Substitutions in a minibinder against cysteine synthase

The binder covers a mostly helical surface of cysteine synthase, where aromatic and aliphatic side chains lie among lysines and other polar residues. Every structure and binding outcome here comes from computation rather than experiment.

Target sequence: MIGKTPLMFIEKLGIFVKVERSNPGGSVKDRAAFFMMKAALMENKLKNNILVEPTSGNTGIALSWIGKKLGLNVILTMPETMSKERIAIMKSFGADVILTPGEKGMKGAIEKALEIKKTKTAYMPNQFENFNNPLSHELTTGPEILSQMNFEIDAFVAGVGTGGTITGVGRILKKFFKENVKIVAVEPSNSPVLSGGNPGKHKIQGIGPGFIPKILDVSIIDEIITVSDDEAINMFQYLNTKLGISAGISSAANAYAALKIKEKYNLNKVVTIFPDDNSKYLTLM

Starting binder, 65 residues: DDEDDDDRREEDVIEFFKEFEEEIKENLAEFAKQVIKKLKSTGNDEAIDEVIEFAKDMKEILKKL

A model of the two together, with the target as the first chain:
């Protein structure tokens, strides 16, 4: 089932992590995809049975298996630089994968998806602008974390892909703790657009899309931490090979940033999220 | 046949969302109980009113799912 994922304490790092690989599609994106697709069904937006979405991987996997359950023709656009493992998983659910030029990044994938939406009259959930995305986290991820932490949280640290996770969780944490909780955004140091820098290429798949998403609520973010490719890869290798904890590259970026915040403010209850496992990142081992 | 396929597909879609909706509603109900219990221990009537309003808001959102 979607959600009700484990919360784990990593003693070697002194941080708490929400383990999202336990979702049916293998990632946190199942939550957002479920909410976006339920809303689309209730609003009669699926009449032509064609779904199109630009995605960096995990949302595509989520939409592929959910779309198959709904009997939809699922079309996914993504940069050609995405991992072959992700493409294979999406195709295994019957999705039609359209690769776009790598140099255009996610913006190129978005442009192609908009073209297909128009020419095929397809429905596009539009995860970067669909407010059901952060709503999924406000109604599921956030409450789960609060209950599992027994309402004792000093900081929540999350990488920003669409901004749905940090927005939804951040909003519910701020509702309960006000200024007594620190909401920390993580972005790649090579593409630090939240920090006011320029977009750039980076290896931390799932975060740093090169623009500020519409659904991201910057008003709840207290601090932004940048993470380099090397910092993320080193932590990825540490988690997976030294600690035996299956974690993806964005999980590693989150763990690194969570550890930095824990040390900077001497905090005991720092929570972050592990969006997926290592199964799609074997070349980084 | 088309009529049987359409009915079966509709039932499968309804069941798919029902399985997750009921679980979400149960978890949110338990969550609301935990929040109310925690805030009652403070004796703050304003905080209790905020939790009741929050629970009403979440209930309305869930009706739309």

Each mutant is made from the parent, the best design so far, and compared with it. Substitutions are always in the binder.

Problem 1. This mutant has leucine in place of Phe20, valine in place of both Ile24 and Ile61, and glycine in place of Leu65. On the target, Phe20 touches Met1, Ile2 and Phe34; Ile24 touches Phe35 and Thr140; Ile61 touches Leu135 and Leu139; and Leu65 touches Phe35 and Lys38. Would you expect predicted affinity to go up or down?

Solution. Far down, with no reliable bound structure. Shrinking these hydrophobic side chains together probably removes too much packing, though none can be blamed individually.

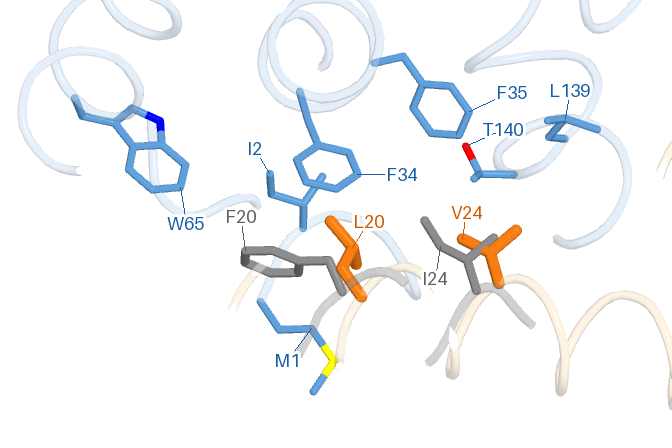
Leucine in place of Phe20 and valine in place of Ile24, old side chains gray and new orange, with target residues including Phe34 and Phe35 blue. Dashes in these pictures mark polar contacts in a single prediction; the text counts only contacts that most of the models share.

Problem 2. The terminal Leu65 rests against target Phe35 and makes a backbone hydrogen bond to target Lys38. In the model, does arginine in its place tighten or loosen the complex?

Solution. It loosens the complex, leaving the binder's placement uncertain. A positive charge plausibly sits poorly beside the target's lysine.

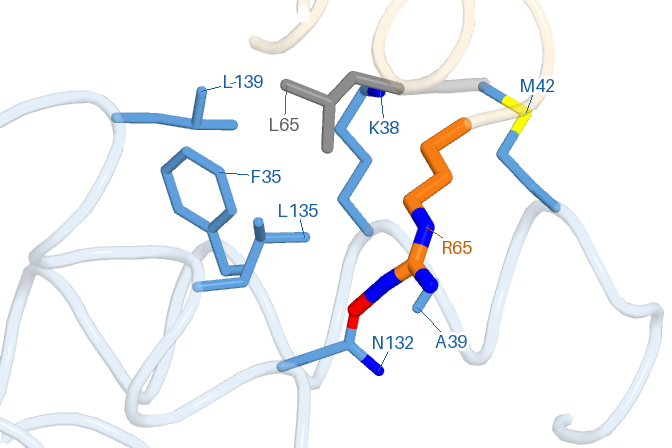
Arginine in place of Leu65, near target Phe35 and Lys38.

Problem 3. Lys64, in helix 2, has no lasting target contact. Does methionine in its place leave predicted binding unchanged?

Solution. Yes, essentially. Met64 only grazes target Met42, and a new salt bridge between binder Lys38 and target Glu152 brings no clear gain. The parent stays.

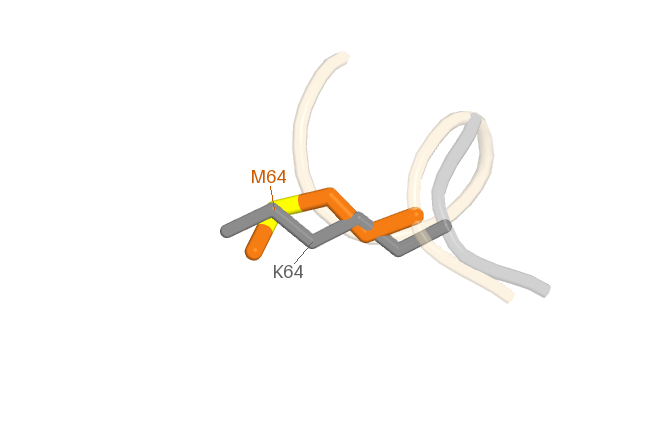
Methionine in place of Lys64, with no target residue close enough to draw.

Problem 4. Take arginine in place of Glu23, methionine in place of Ile24, asparagine in place of Gln34 and histidine in place of Phe54. Glu23 forms a salt bridge with target Lys4, and Ile24 meets target Phe35 and Thr140. Gln34 hydrogen-bonds to target Ser147 and touches Phe151, while Phe54 covers target Ile172 and Lys175. Is predicted affinity pushed up or down?

Solution. Down, without a dependable pose. Reversing the charge beside target Lys4 is a likely cause, but the other substitutions may contribute.

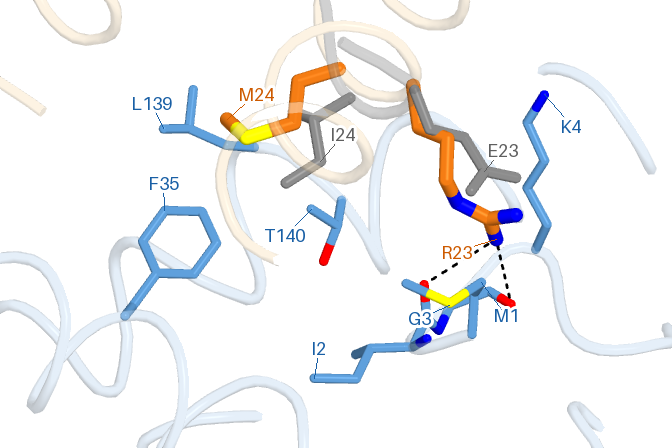
Arginine in place of Glu23 and methionine in place of Ile24, near target Lys4 and Phe35.

Problem 5. The loop residue Arg9 brushes target Leu70 and Gly71. Phe31, in helix 1, nestles against target Pro143, Leu146, Phe151 and Ile172. Do glutamate in place of Arg9 and asparagine in place of Phe31 tighten or loosen the modelled complex?

Solution. They loosen it, and no trustworthy pose emerges. Small, polar asparagine probably cannot cover this hydrophobic patch, although its effect is not isolated.

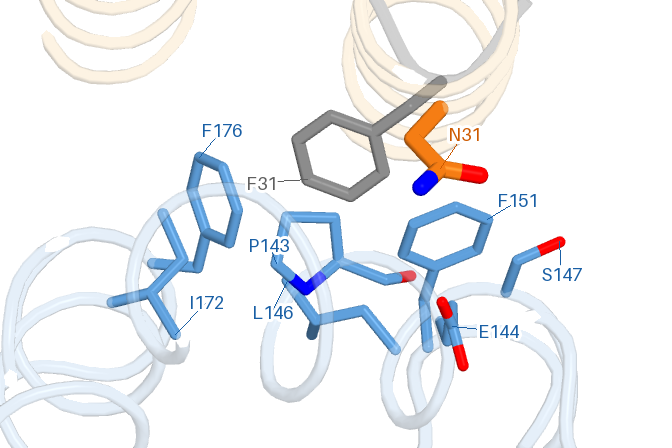
Asparagine in place of Phe31, near target Pro143, Leu146 and Phe151.

Problem 6. Does tryptophan in place of Phe31, on that same patch, leave predicted binding unchanged?

Solution. No, it goes down. The pose is too uncertain for contacts to explain why.

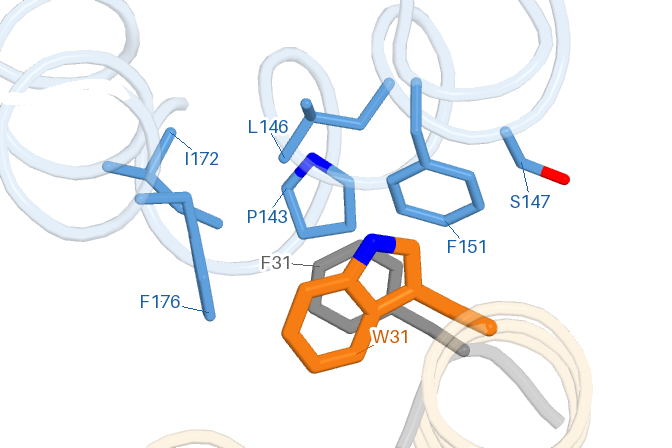
Tryptophan in place of Phe31, near target Phe151 and Ile172.

Problem 7. Now pair tryptophan in place of Phe31 with glycine in place of Phe20, whose ring touches target Met1, Ile2 and Phe34. Does computed affinity move up or down?

Solution. Neither, it seems, so the parent stays. Trp31 contacts target Pro143, Leu146 and Phe151 but not Ile172, and Gly20 scarcely reaches target Phe34. Since tryptophan alone fares worse, removing Phe20 may let the binder settle in a way that accommodates it.

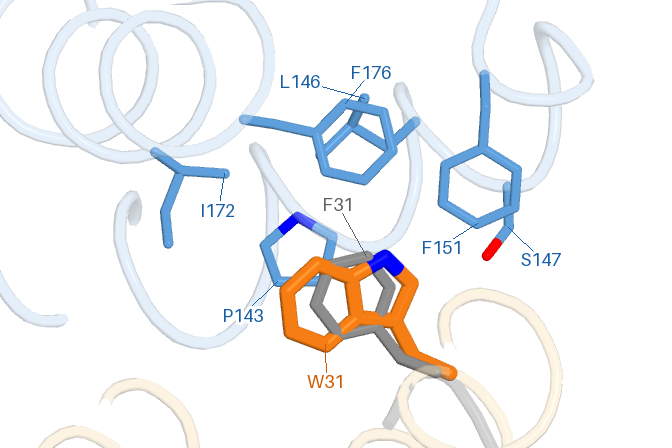
Tryptophan in place of Phe31, near target Pro143 and Leu146.

Problem 8. Consider glutamate in place of Phe20, leucine in place of Glu21, glutamine in place of Val51 and valine in place of Leu62. Phe20 has the contacts just described, Glu21 forms a salt bridge with target Lys38, and the others, in helix 2, lack stable target contacts. Does the modelled complex tighten or loosen?

Solution. It tightens, and this mutant becomes the parent. Glu20 still touches target Met1 and Phe34 and hydrogen-bonds to the backbone of target Ile2. Leu21 lies against target Phe34 and Lys38. Binder Ile24 also reaches target Phe34, and binder Met58 reaches target Ile172. Exchanging the polar and hydrophobic roles of positions 20 and 21 may match this surface better, but the gain belongs to the whole set.

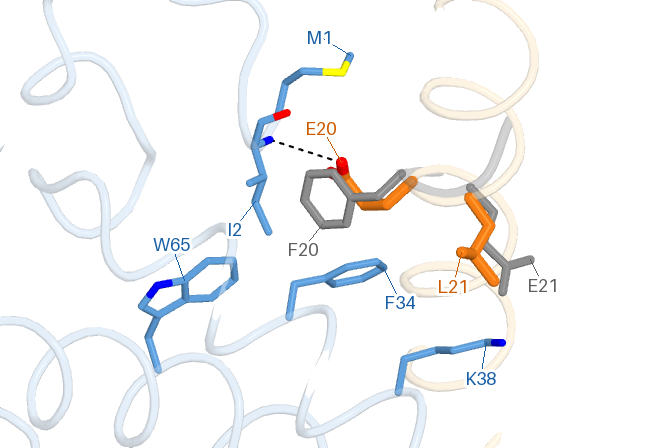
Glutamate in place of Phe20 and leucine in place of Glu21, near target Ile2, Phe34 and Lys38.

Problem 9. Glu50 skims target Lys178, and Leu65 meets target Phe35, Lys38 and Leu139. Do methionine in place of Glu50 and phenylalanine in place of Leu65 leave predicted binding unchanged?

Solution. Yes, roughly, and neither is kept. Met50 brushes target Phe176, while Phe65 retains leucine's contacts and adds packing against target Lys38. Binder Ile61 gains target Glu138 as binder Met58 loses target Ile172, so small changes may cancel.

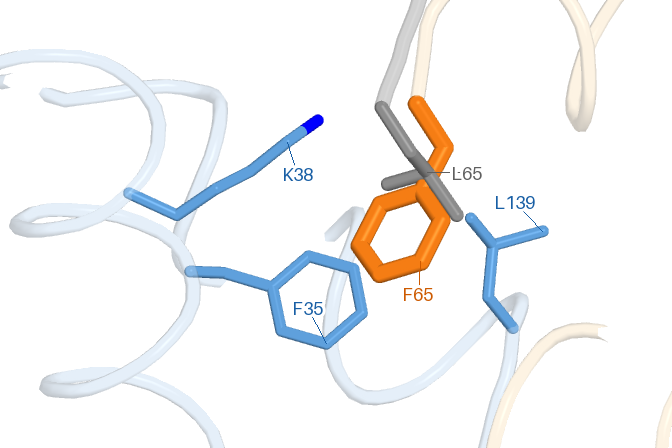
Phenylalanine in place of Leu65, near target Phe35, Lys38 and Leu139.

Problem 10. This mutant has glutamine in place of Arg9, histidine in place of Leu39, and alanine in place of both Val35 and Glu50. Val35 rests on target Phe151 and Phe176; Arg9, Leu39 and Glu50 graze target Gly71, Phe176 and Lys178, respectively. Would you put predicted affinity up or down?

Solution. Neither, apparently, and the parent stays. Ala35 keeps valine's partners, and the glancing contacts that disappear at the other positions probably matter little.

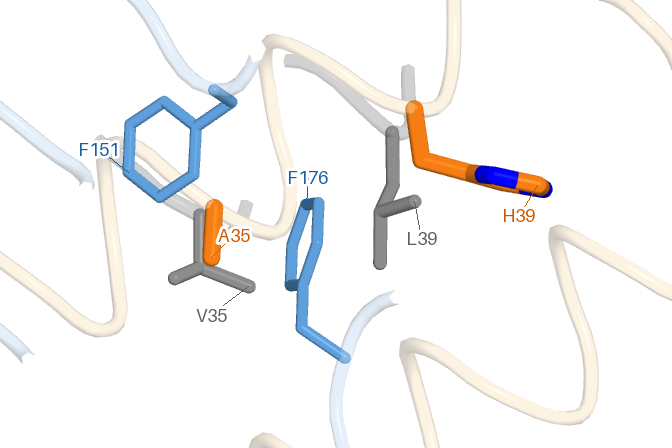
Alanine in place of Val35 and histidine in place of Leu39, near target Phe151 and Phe176.

Problem 11. Arg9 lightly touches target Gly71. Does tyrosine in its place tighten or loosen the modelled complex?

Solution. Neither, and it is not kept. Tyr9 merely brushes target Lys69, presumably burying little of its ring.

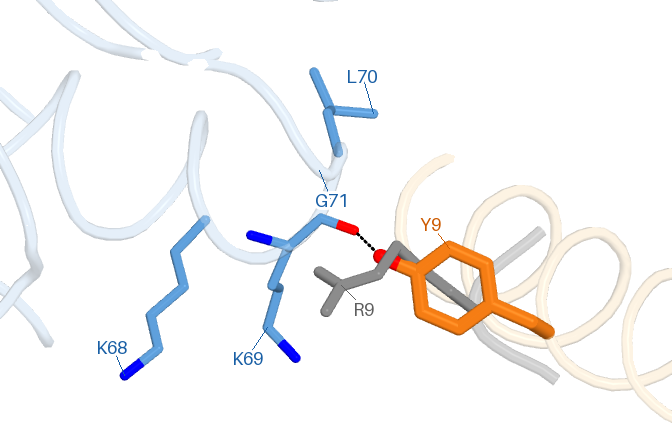
Tyrosine in place of Arg9, near target Lys69 and Gly71.

Problem 12. Take glutamine in place of Arg9, aspartate in place of Glu20, and leucine in place of both Phe54 and Ile61. Arg9 skims target Gly71, Glu20 bonds to target Ile2, Phe54 covers target Ile172 and Lys175, and Ile61 meets target Leu139. Is predicted binding unchanged?

Solution. Yes, about unchanged, so the parent stays. Gln9 has no firm contact, but Asp20 preserves the backbone hydrogen bond. Leu54 meets target Lys175 and Phe176, and Leu61 meets target Glu138 and Leu139. Similar chemistry seems to suffice, even though binder Ile24 loses target Phe34 and binder Met58 loses target Ile172.

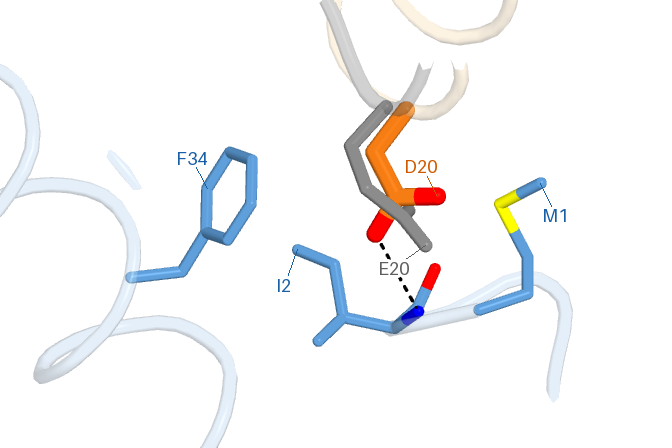
Aspartate in place of Glu20, near target Met1, Ile2 and Phe34.

Problem 13. The loop residue Asp7 has no persistent target contact. Does glycine in its place push computed affinity up or down?

Solution. Neither, it seems, probably because Gly7 does not engage the target either. The parent stays.

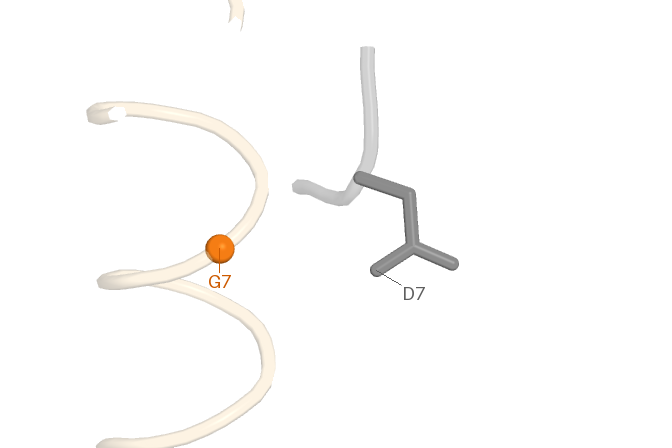
Glycine in place of Asp7, with the old binder laid onto the new pose and no target residue close enough to draw.

Problem 14. The loop residue Arg8 has no regular target partner, while Phe31 lies against target Pro143, Leu146 and Phe151. Do proline in place of Arg8 and tyrosine in place of Phe31 tighten or loosen the modelled complex?

Solution. They tighten it, and both are carried forward. Tyr31 keeps the same partners and Pro8 gains none, while binder Ile24 and Met58 lose target Phe34 and Ile172, respectively. The contacts do not explain the gain, and neither substitution can be credited alone.

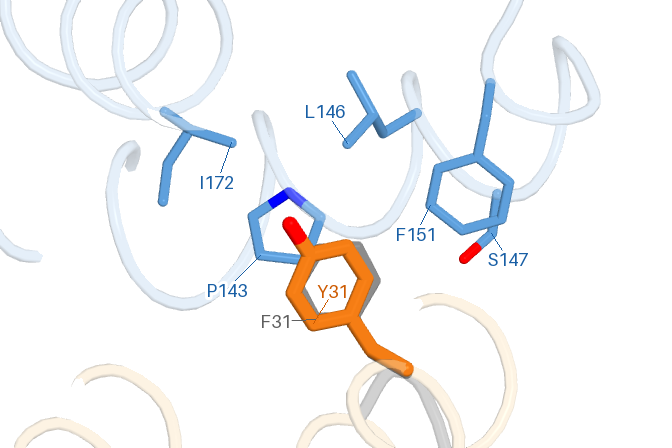
Tyrosine in place of Phe31, near target Pro143, Leu146 and Phe151.

Problem 15. Leu65 rests against target Phe35 and Lys38, with a backbone hydrogen bond to the latter. Does methionine in its place leave predicted binding unchanged?

Solution. No, it goes up, and the substitution is kept. Met65 retains those contacts and also reaches target Met42, probably because its longer, flexible side chain extends the hydrophobic packing.

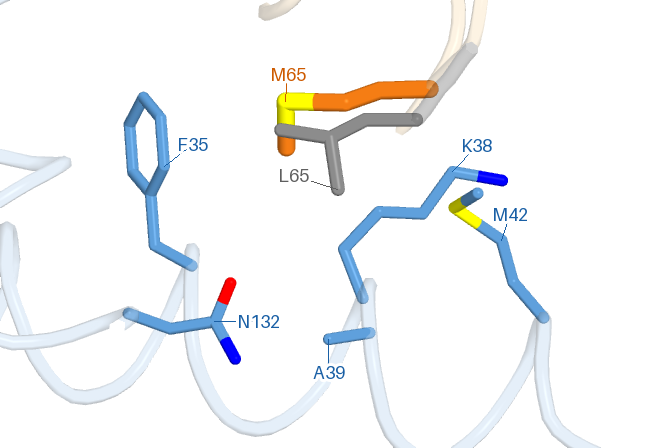
Methionine in place of Leu65, near target Phe35, Lys38 and Met42.

The best design carries Pro8, Glu20, Leu21, Tyr31, Gln51, Val62 and Met65. Its interface is confidently modelled, and its predicted binding is far better than the starting binder's.

Final binder: DDEDDDDPREEDVIEFFKEELEEIKENLAEYAKQVIKKLKSTGNDEAIDEQIEFAKDMKEIVKKM

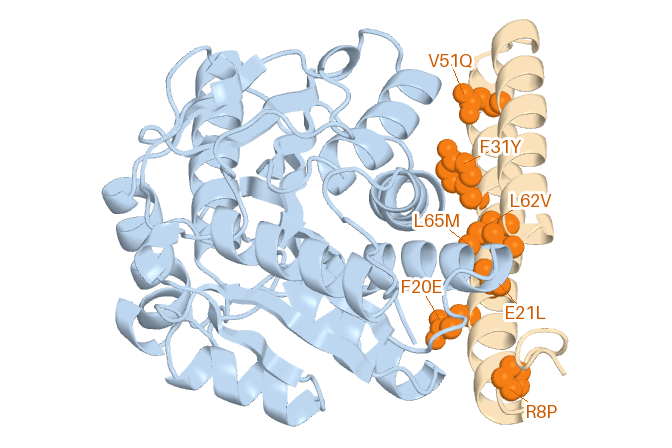
The final complex, with the target pale blue, the binder pale orange and side chains that differ from the start as orange spheres.

The predictions favor a long hydrophobic face on the binder. Phe16 and Phe17, never varied, join Leu21 around target Phe34, and Ile24 meets target Phe35. Tyrosine or phenylalanine at position 31 suits target Pro143, Leu146 and Phe151. Hydrophobic residues at 54, 58 and 61 cover the stretch from target Lys175 to Leu139, and methionine is the best residue tried at 65.

Polar contacts complete the favored interface: an acidic residue at binder position 20 bonds to the backbone of target Ile2, Glu23 pairs with target Lys4, and Gln34 bonds to target Ser147. In the final model, binder Gln51 also bonds to the backbone of target Lys175, while positions 7 and 9 appear tolerant of change. The predictions disfavor arginine at 65 and tryptophan at 31 when Phe20 is present. Less certainly, since these come only in combination, they disfavor asparagine at 31, charge reversal at 23 and shrinking positions 20, 24, 61 and 65 together.